Side-chain swaps in a minibinder against ribosome-binding factor A

The binder covered a surface made of two helices, a stretch of β-sheet and the adjoining loops on ribosome-binding factor A from Verrucomicrobiota. All structures and outcomes here were computed, and none was tested by experiment.

Target sequence: MTTRAIRVSEVIRRELSWCFQREVELEGLVLTISAVETSADLKEASIFVSLFDASIPEENLLMILNRHRNEWQKWIGKRLQSKFTPRLTFKIDNSLDRGDRVLRLIEELDKETNTDS

Starting binder sequence: SPFRRRLRRLLRLYRRFIRYARRLVGVGDDVDEDEVIARATAESDSARKLNKFFANAFYDMELAQ

Structure prediction before any mutation:
């Protein structure tokens, strides 16, 4: 990414983190932004979102995020020093899935062996 | 508050991750968390991915304050 694209990505990440925290539809979900990739022409940005567990289907998470995209683009646009507000595209980062499964297995083993407290 | 509920849930999950990491590297509560994480992430890809997730999640909470 170019220096301008890196700076725009940092603003987008910061502002979306703020927006996600205030969104009631995302309450109860444990998610994070794993990456923001802004195009060199600053017209598009891909937002990779990681969900800790499969508490909702990915399709439902994307539907929630896409419902707010225009509102969040407007919010971000007010905070950019650029002619363009990038069009946001939300994508699911599935790299954690195996790790979450391992954590659940360890928790189940703890319940079976740790019964004295 | 929604922020406080999210933080509490994130902290609960993080404590489970730290317990997992201690078991992975075979140490007790007397070893510092930073040392446990460093050793766990060096030997397990799952621990590395989980640690990255939690680092990003706490960073996002900081940004949202």
């Amino acid at each position: 990414m170019t220096t301008r694209a890196i700076r725009v990505s940092e603003v987008i990440r910061r502002e979306l983190s703020w927006c996600f925290q205030r969104e009631v539809e995302l309450e109860g979900l444990v998610l994070t932004i794993s990456a923001v990739e802004t195009s060199a022409d600053l017209k598009e940005a891909s937002i990779f979102v990681s969900l800790f567990d499969a508490s909702i289907p990915e399709e439902n998470l994307l539907m929630i995020l896409n419902r707010h995209r225009n509102e969040w683009q407007k919010w971000i646009g007010k905070r950019l020093q650029s002619k363009f507000t990038p069009r946001l595209t939300f994508k699911i980062d599935n790299s954690l899935d195996r790790g979450d499964r391992v954590l659940r297995l360890i928790e189940e083993l703890d319940k079976e062996t740790n019964t004295d407290s | 508050s929604p922020f406080r509920r999210r933080l509490r849930r994130l902290l609960r999950l993080y404590r489970r991750f730290i317990r997992y990491a201690r078991r992975l590297v075979g140490v007790g509560d007397d070893v510092d968390e930073d040392e446990v994480i460093a050793r766990a992430t060096a030997e397990s890809d799952s621990a590395r991915k989980l640690n990255k997730f939690f680092a990003n999640a706490f960073y996002d909470m900081e940004l949202a304050q």

The 65-residue binder met this surface with its first and third helices. Each trial made one swap in the parent sequence, meaning the best design up to that point, and was compared with it.

Trial 1. Changing F to N at position 3, in the first helix, left the modelled interaction about the same. The small amide rested against target Q21 as the ring had, suggesting that this contact did not need an aromatic group. The parent sequence kept F3.

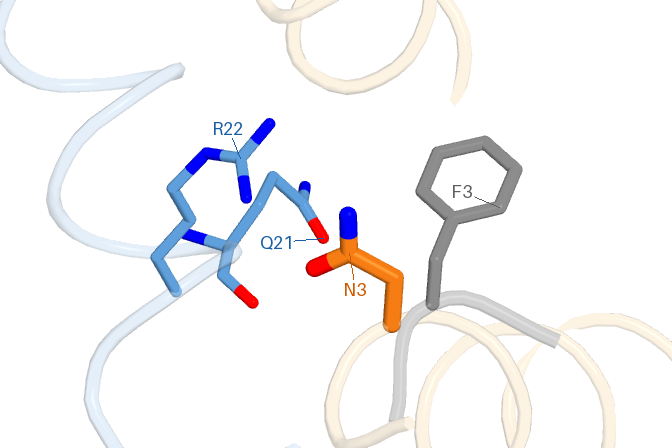
F to N at position 3 near target Q21 and R22, with the old side chain in gray, the new one in orange and target residues in blue. Dashes in these pictures mark polar contacts in a single prediction; the text follows the consensus of the predictions, so the two can differ.

Trial 2. With D to Y at position 60, in the third helix, the modelled interaction became weaker. Binder D60 had formed a salt bridge with target R13 and hydrogen bonds to T32 and the I33 backbone. The variant could not be placed reliably, perhaps because a large neutral ring could not replace that compact charged group.

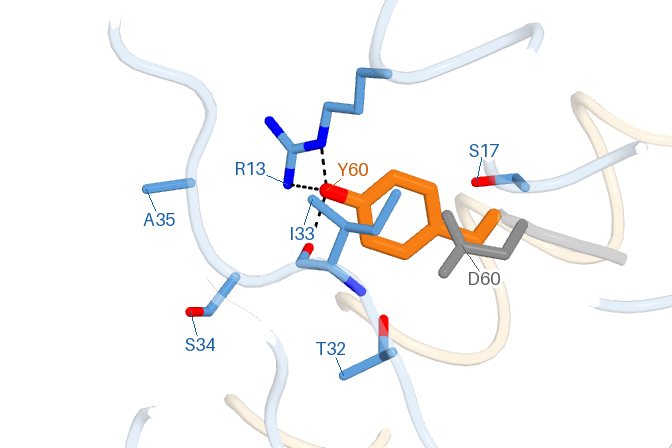
D to Y at position 60, with target R13, T32 and I33.

Trial 3. Swapping F to Y at position 53, also in the third helix, weakened the modelled interaction. Binder F53 had lain against a largely nonpolar patch of target V30, L31, T32, S50, F52 and L96. No dependable arrangement emerged with tyrosine, whose hydroxyl may have been hard to accommodate there.

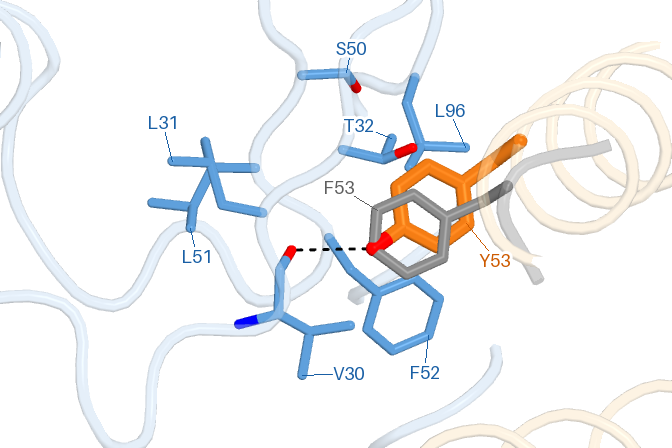
F to Y at position 53, with target V30, T32, F52 and L96.

Trial 4. After F to I at position 53, the modelled interaction was far weaker, and the binder's placement was uncertain. Isoleucine is also hydrophobic, so the patch probably needed the reach and flat shape of a phenyl ring as well.

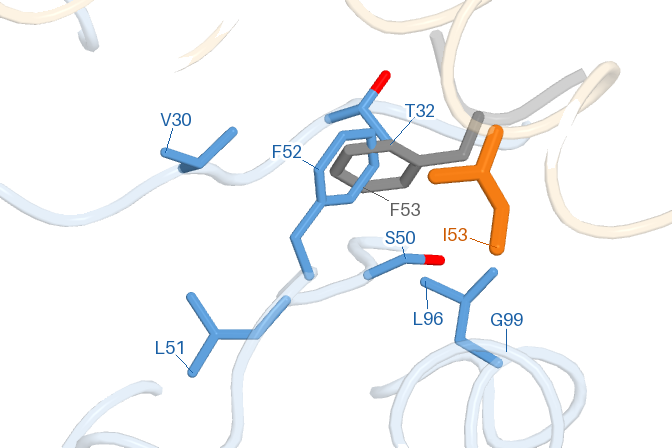
I in place of F at position 53, with target V30, S50, F52 and L96.

Trial 5. Changing P to I at position 2 made the modelled interaction much stronger. At the start of the first helix, proline had only grazed target Q21 and E27, whereas isoleucine settled against R22, V24 and E27. Its branched hydrocarbon probably covered this edge of the site better. Binder R9 also gained a hydrogen bond to the target E27 backbone, while losing its packing against G28. I2 entered the parent sequence.

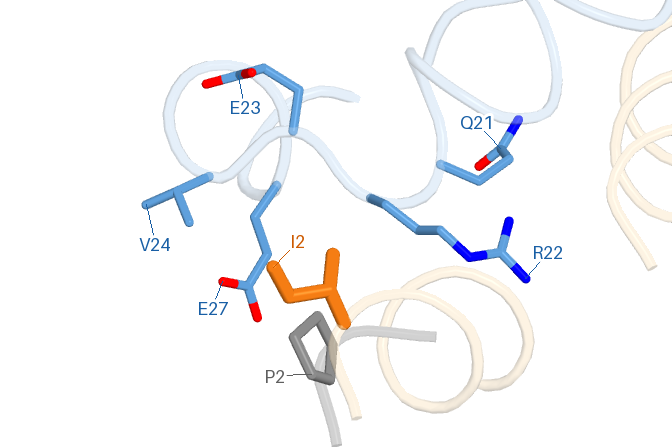
P to I at position 2, with target R22, V24 and E27.

Trial 6. The swap D to N at position 60 gave a weaker modelled interaction. Asparagine kept the hydrogen bond to the target I33 backbone but lost the R13 salt bridge and the T32 contacts. Backbone hydrogen bonds from binder N56 and A57 to target T32 also disappeared. The two side chains are similar in size, which pointed to the importance of the charge.

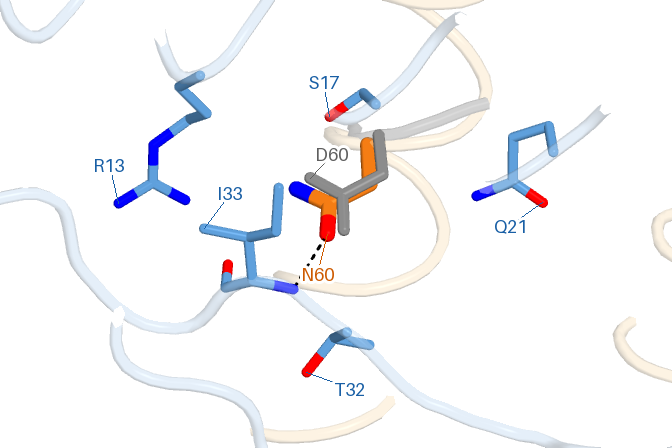
D to N at position 60, with target R13, T32 and I33.

Trial 7. With I to Y at position 2, the modelled interaction weakened sharply. Tyrosine still touched target V24 and E27 but not R22. Binder R6 rearranged its hydrogen bonds, and binder R9 lost its bond to the target E27 backbone. The long ring seemed to fit this edge less well than isoleucine.

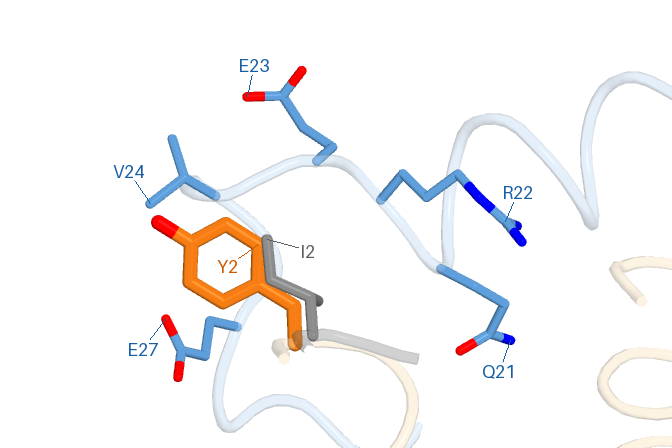
I to Y at position 2, with target R22, V24 and E27.

Trial 8. Swapping S to D at position 46, in the third helix, strengthened the modelled interaction. Serine had scarcely reached target V102, and aspartate lay against it. Elsewhere, binder F3 gained a backbone-to-backbone hydrogen bond with target Q21, and binder R19 lost its salt bridge to target D110. These contacts did not explain why an acid should help. D46 was carried forward.

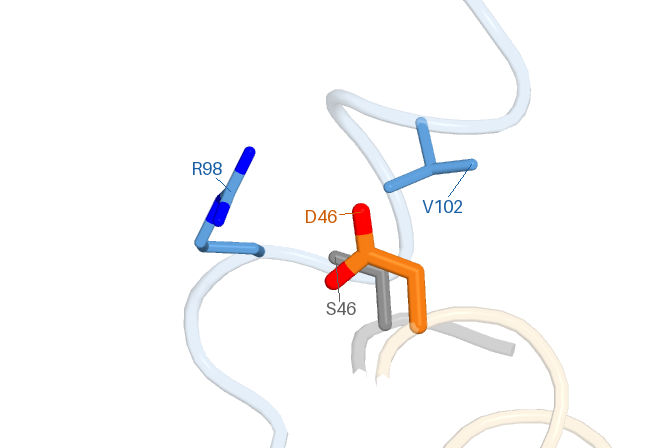
S to D at position 46, with target R98 and V102.

Trial 9. Changing R to Y at position 5, in the first helix, left the modelled interaction far weaker. Tyrosine preserved the packing against target E27 but could not replace arginine's salt bridge. Binder I2 and R6 also stopped packing on that glutamate. New contacts elsewhere did not compensate, suggesting that the charge pair helped secure this end of the helix.

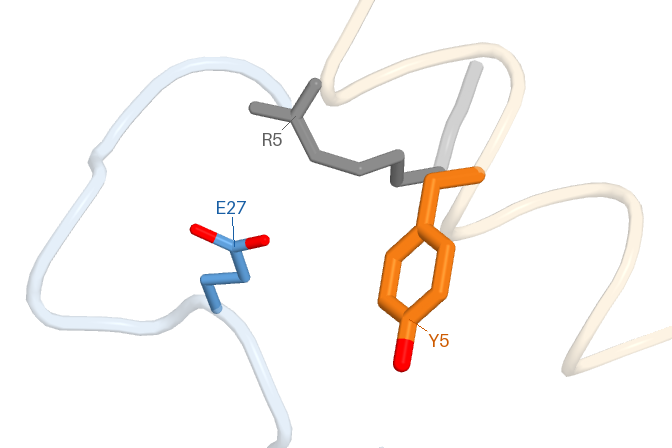
R to Y at position 5, with target E27.

Trial 10. The modelled interaction became much weaker with A to V at position 57, in the third helix. Alanine had made a backbone hydrogen bond to target T32, and valine pressed against that residue without it. The backbone bond between binder F3 and target Q21 was lost too. The branched side chain may have hindered the helix's close approach to the strand.

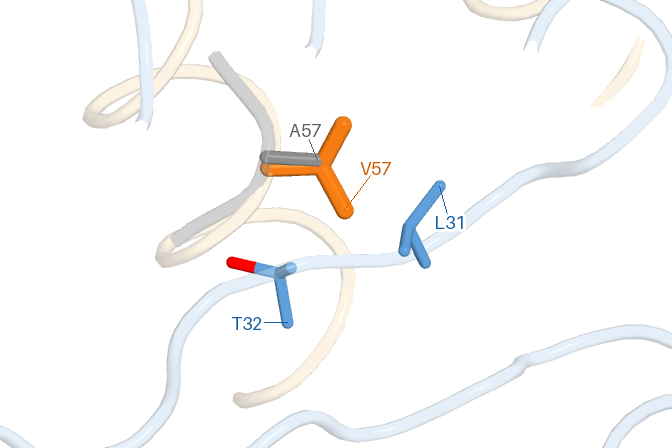
A to V at position 57, with target L31 and T32.

Trial 11. After R to S at position 9, in the first helix, the modelled interaction weakened. Arginine had lain against target V30 and hydrogen-bonded to the E27 backbone. Serine, probably too short to span the gap, made no lasting contact. Binder R19 regained its salt bridge to target D110, but this did not offset the loss.

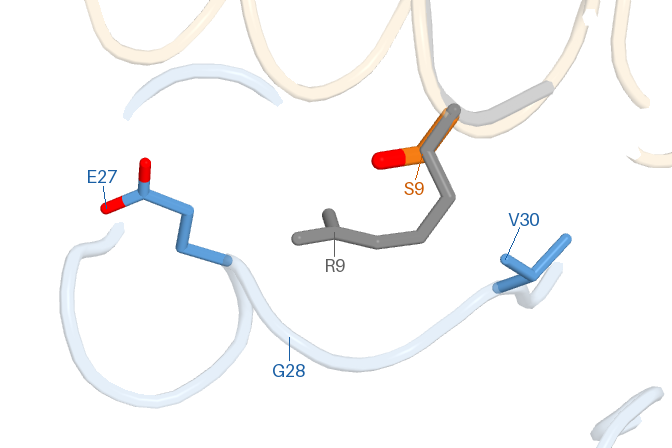
R to S at position 9, with target E27, G28 and V30.

Trial 12. Swapping D to H at position 60 made the modelled interaction far weaker and left no trustworthy placement of the binder. Histidine can form hydrogen bonds, but it is bulkier than aspartate and offers no negative charge to target R13. Either difference could have contributed.

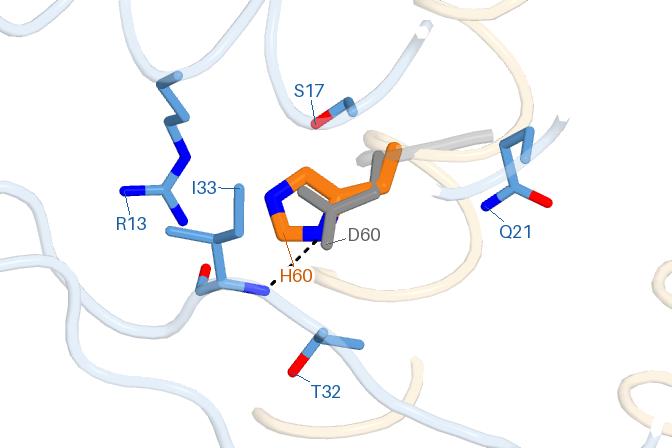
D to H at position 60, with target R13, T32 and I33.

Trial 13. With F to Y at position 54, in the third helix, the modelled interaction was much weaker. Phenylalanine had packed against target F52, which tyrosine hardly touched. Binder R16, R19 and R23 also reshuffled their salt bridges with target E107 and D110. The added hydroxyl may have displaced the ring and shifted the neighboring helix.

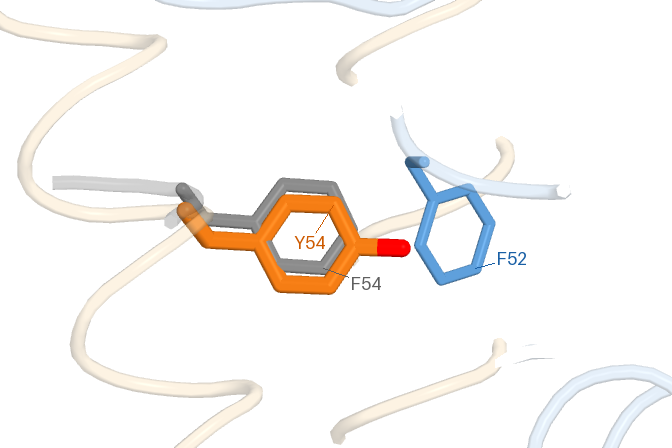
F to Y at position 54, with target F52.

Trial 14. The swap D to N at position 60, now in the parent sequence carrying D46, weakened the modelled interaction. Of aspartate's contacts with target R13, T32 and I33, only the hydrogen bond to the I33 backbone survived. Binder F3 also lost its backbone bond to target Q21.

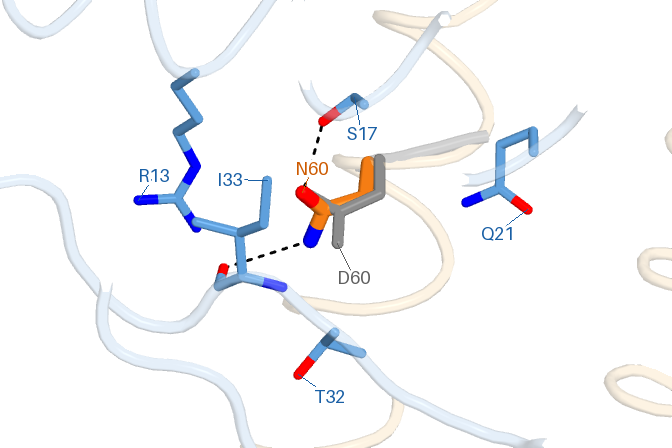
N in place of D at position 60, with target R13, T32 and I33.

Trial 15. Changing N to S at position 56, in the third helix, gave a stronger modelled interaction. Serine kept asparagine's packing and backbone hydrogen bond with target T32, and added hydrogen bonds to R13, T32 and the I33 backbone. Its short hydroxyl side chain apparently fitted well among the same partners that binder D60 used. S56 joined the parent sequence.

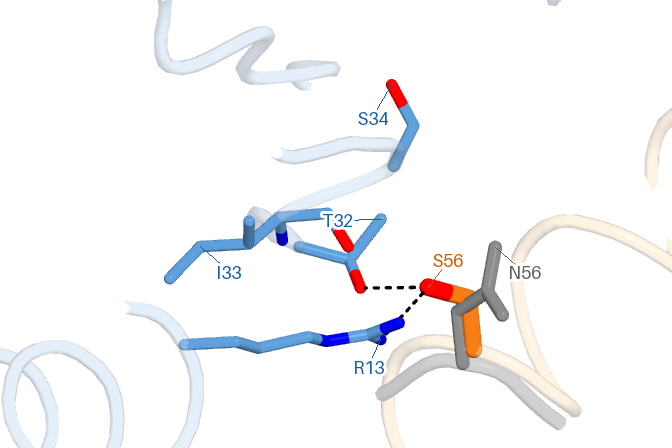
N to S at position 56, with target R13, T32 and I33.

Trial 16. After M to H at position 61, in the third helix, the modelled interaction was essentially unchanged. Histidine kept methionine's packing against target Q21 and added a hydrogen bond, which may simply have replaced one with water. M61 was retained.

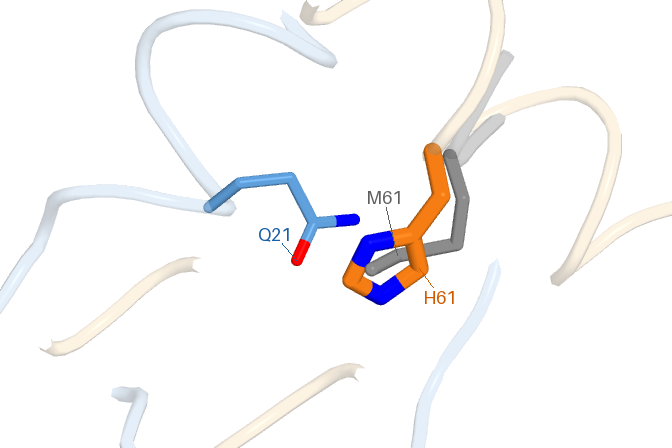
M to H at position 61, with target Q21.

Trial 17. With D to N at position 60 in the parent sequence carrying S56, the modelled interaction became weaker. Asparagine held hydrogen bonds to both target T32 and the I33 backbone, but the R13 salt bridge and the packing on T32 were gone. Binder S56 also lost its bond to target R13. As with every replacement tried here, the missing negative charge was a likely cause.

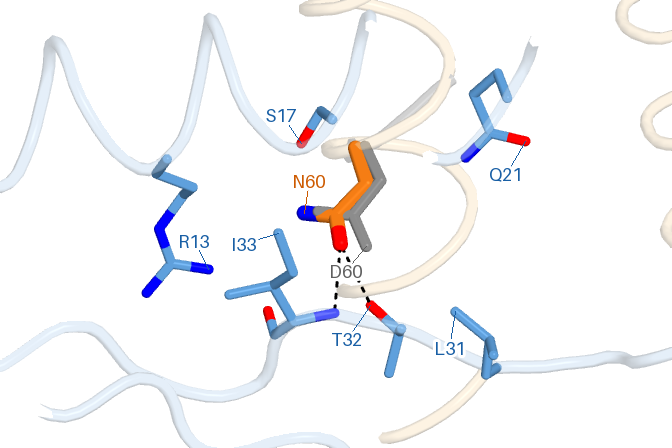
D to N at position 60, with target R13, L31, T32 and I33.

Trial 18. Swapping F to M at position 17, in the first helix, made little difference to the modelled interaction. Phenylalanine had only brushed target L103, and methionine made no persistent contact, so the position probably contributed little to the interface. F17 stayed.

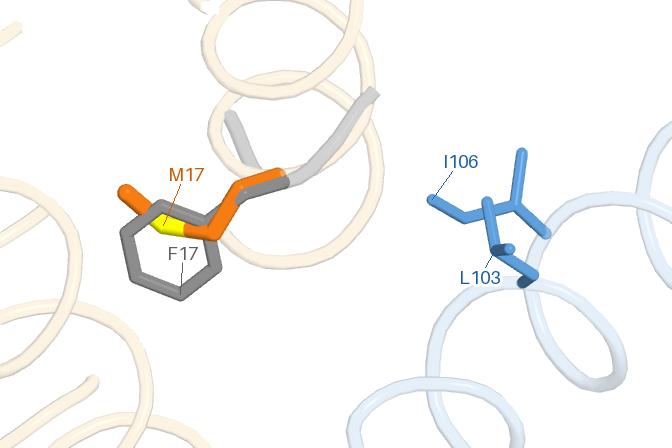
F to M at position 17, with target L103 and I106.

The best design came from trial 15 and combined P to I at position 2, S to D at position 46 and N to S at position 56. Its interface was predicted with confidence, and its modelled interaction was far stronger than that of the starting binder.

Final binder sequence: SIFRRRLRRLLRLYRRFIRYARRLVGVGDDVDEDEVIARATAESDDARKLNKFFASAFYDMELAQ

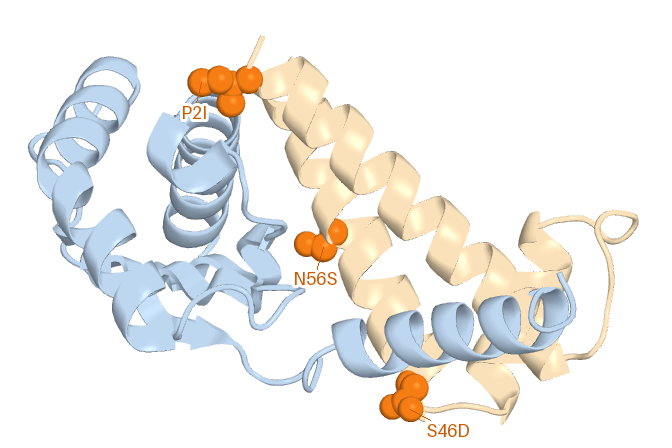
The whole final complex, with the target in pale blue, the binder in pale orange and the side chains that differ from the start as orange spheres.

On the nonpolar patch around target V30, F52 and L96, the predictions favored phenylalanine at binder positions 53 and 54. At the polar site formed by target R13, T32 and I33, they favored aspartate at 60, serine at 56 and a small alanine at 57. Around target V24, E27 and V30, they preferred isoleucine at 2 and arginines at 5 and 9, which supplied packing, a complementary charge and reach. Aspartate at 46, beside target V102, was also favored, for less clear reasons, while positions 3, 17 and 61 each tolerated the one alternative tried. The changes to avoid, by these predictions, were tyrosine at 2, 5, 53 or 54, isoleucine at 53, valine at 57, a short side chain at 9 and loss of the negative charge at 60.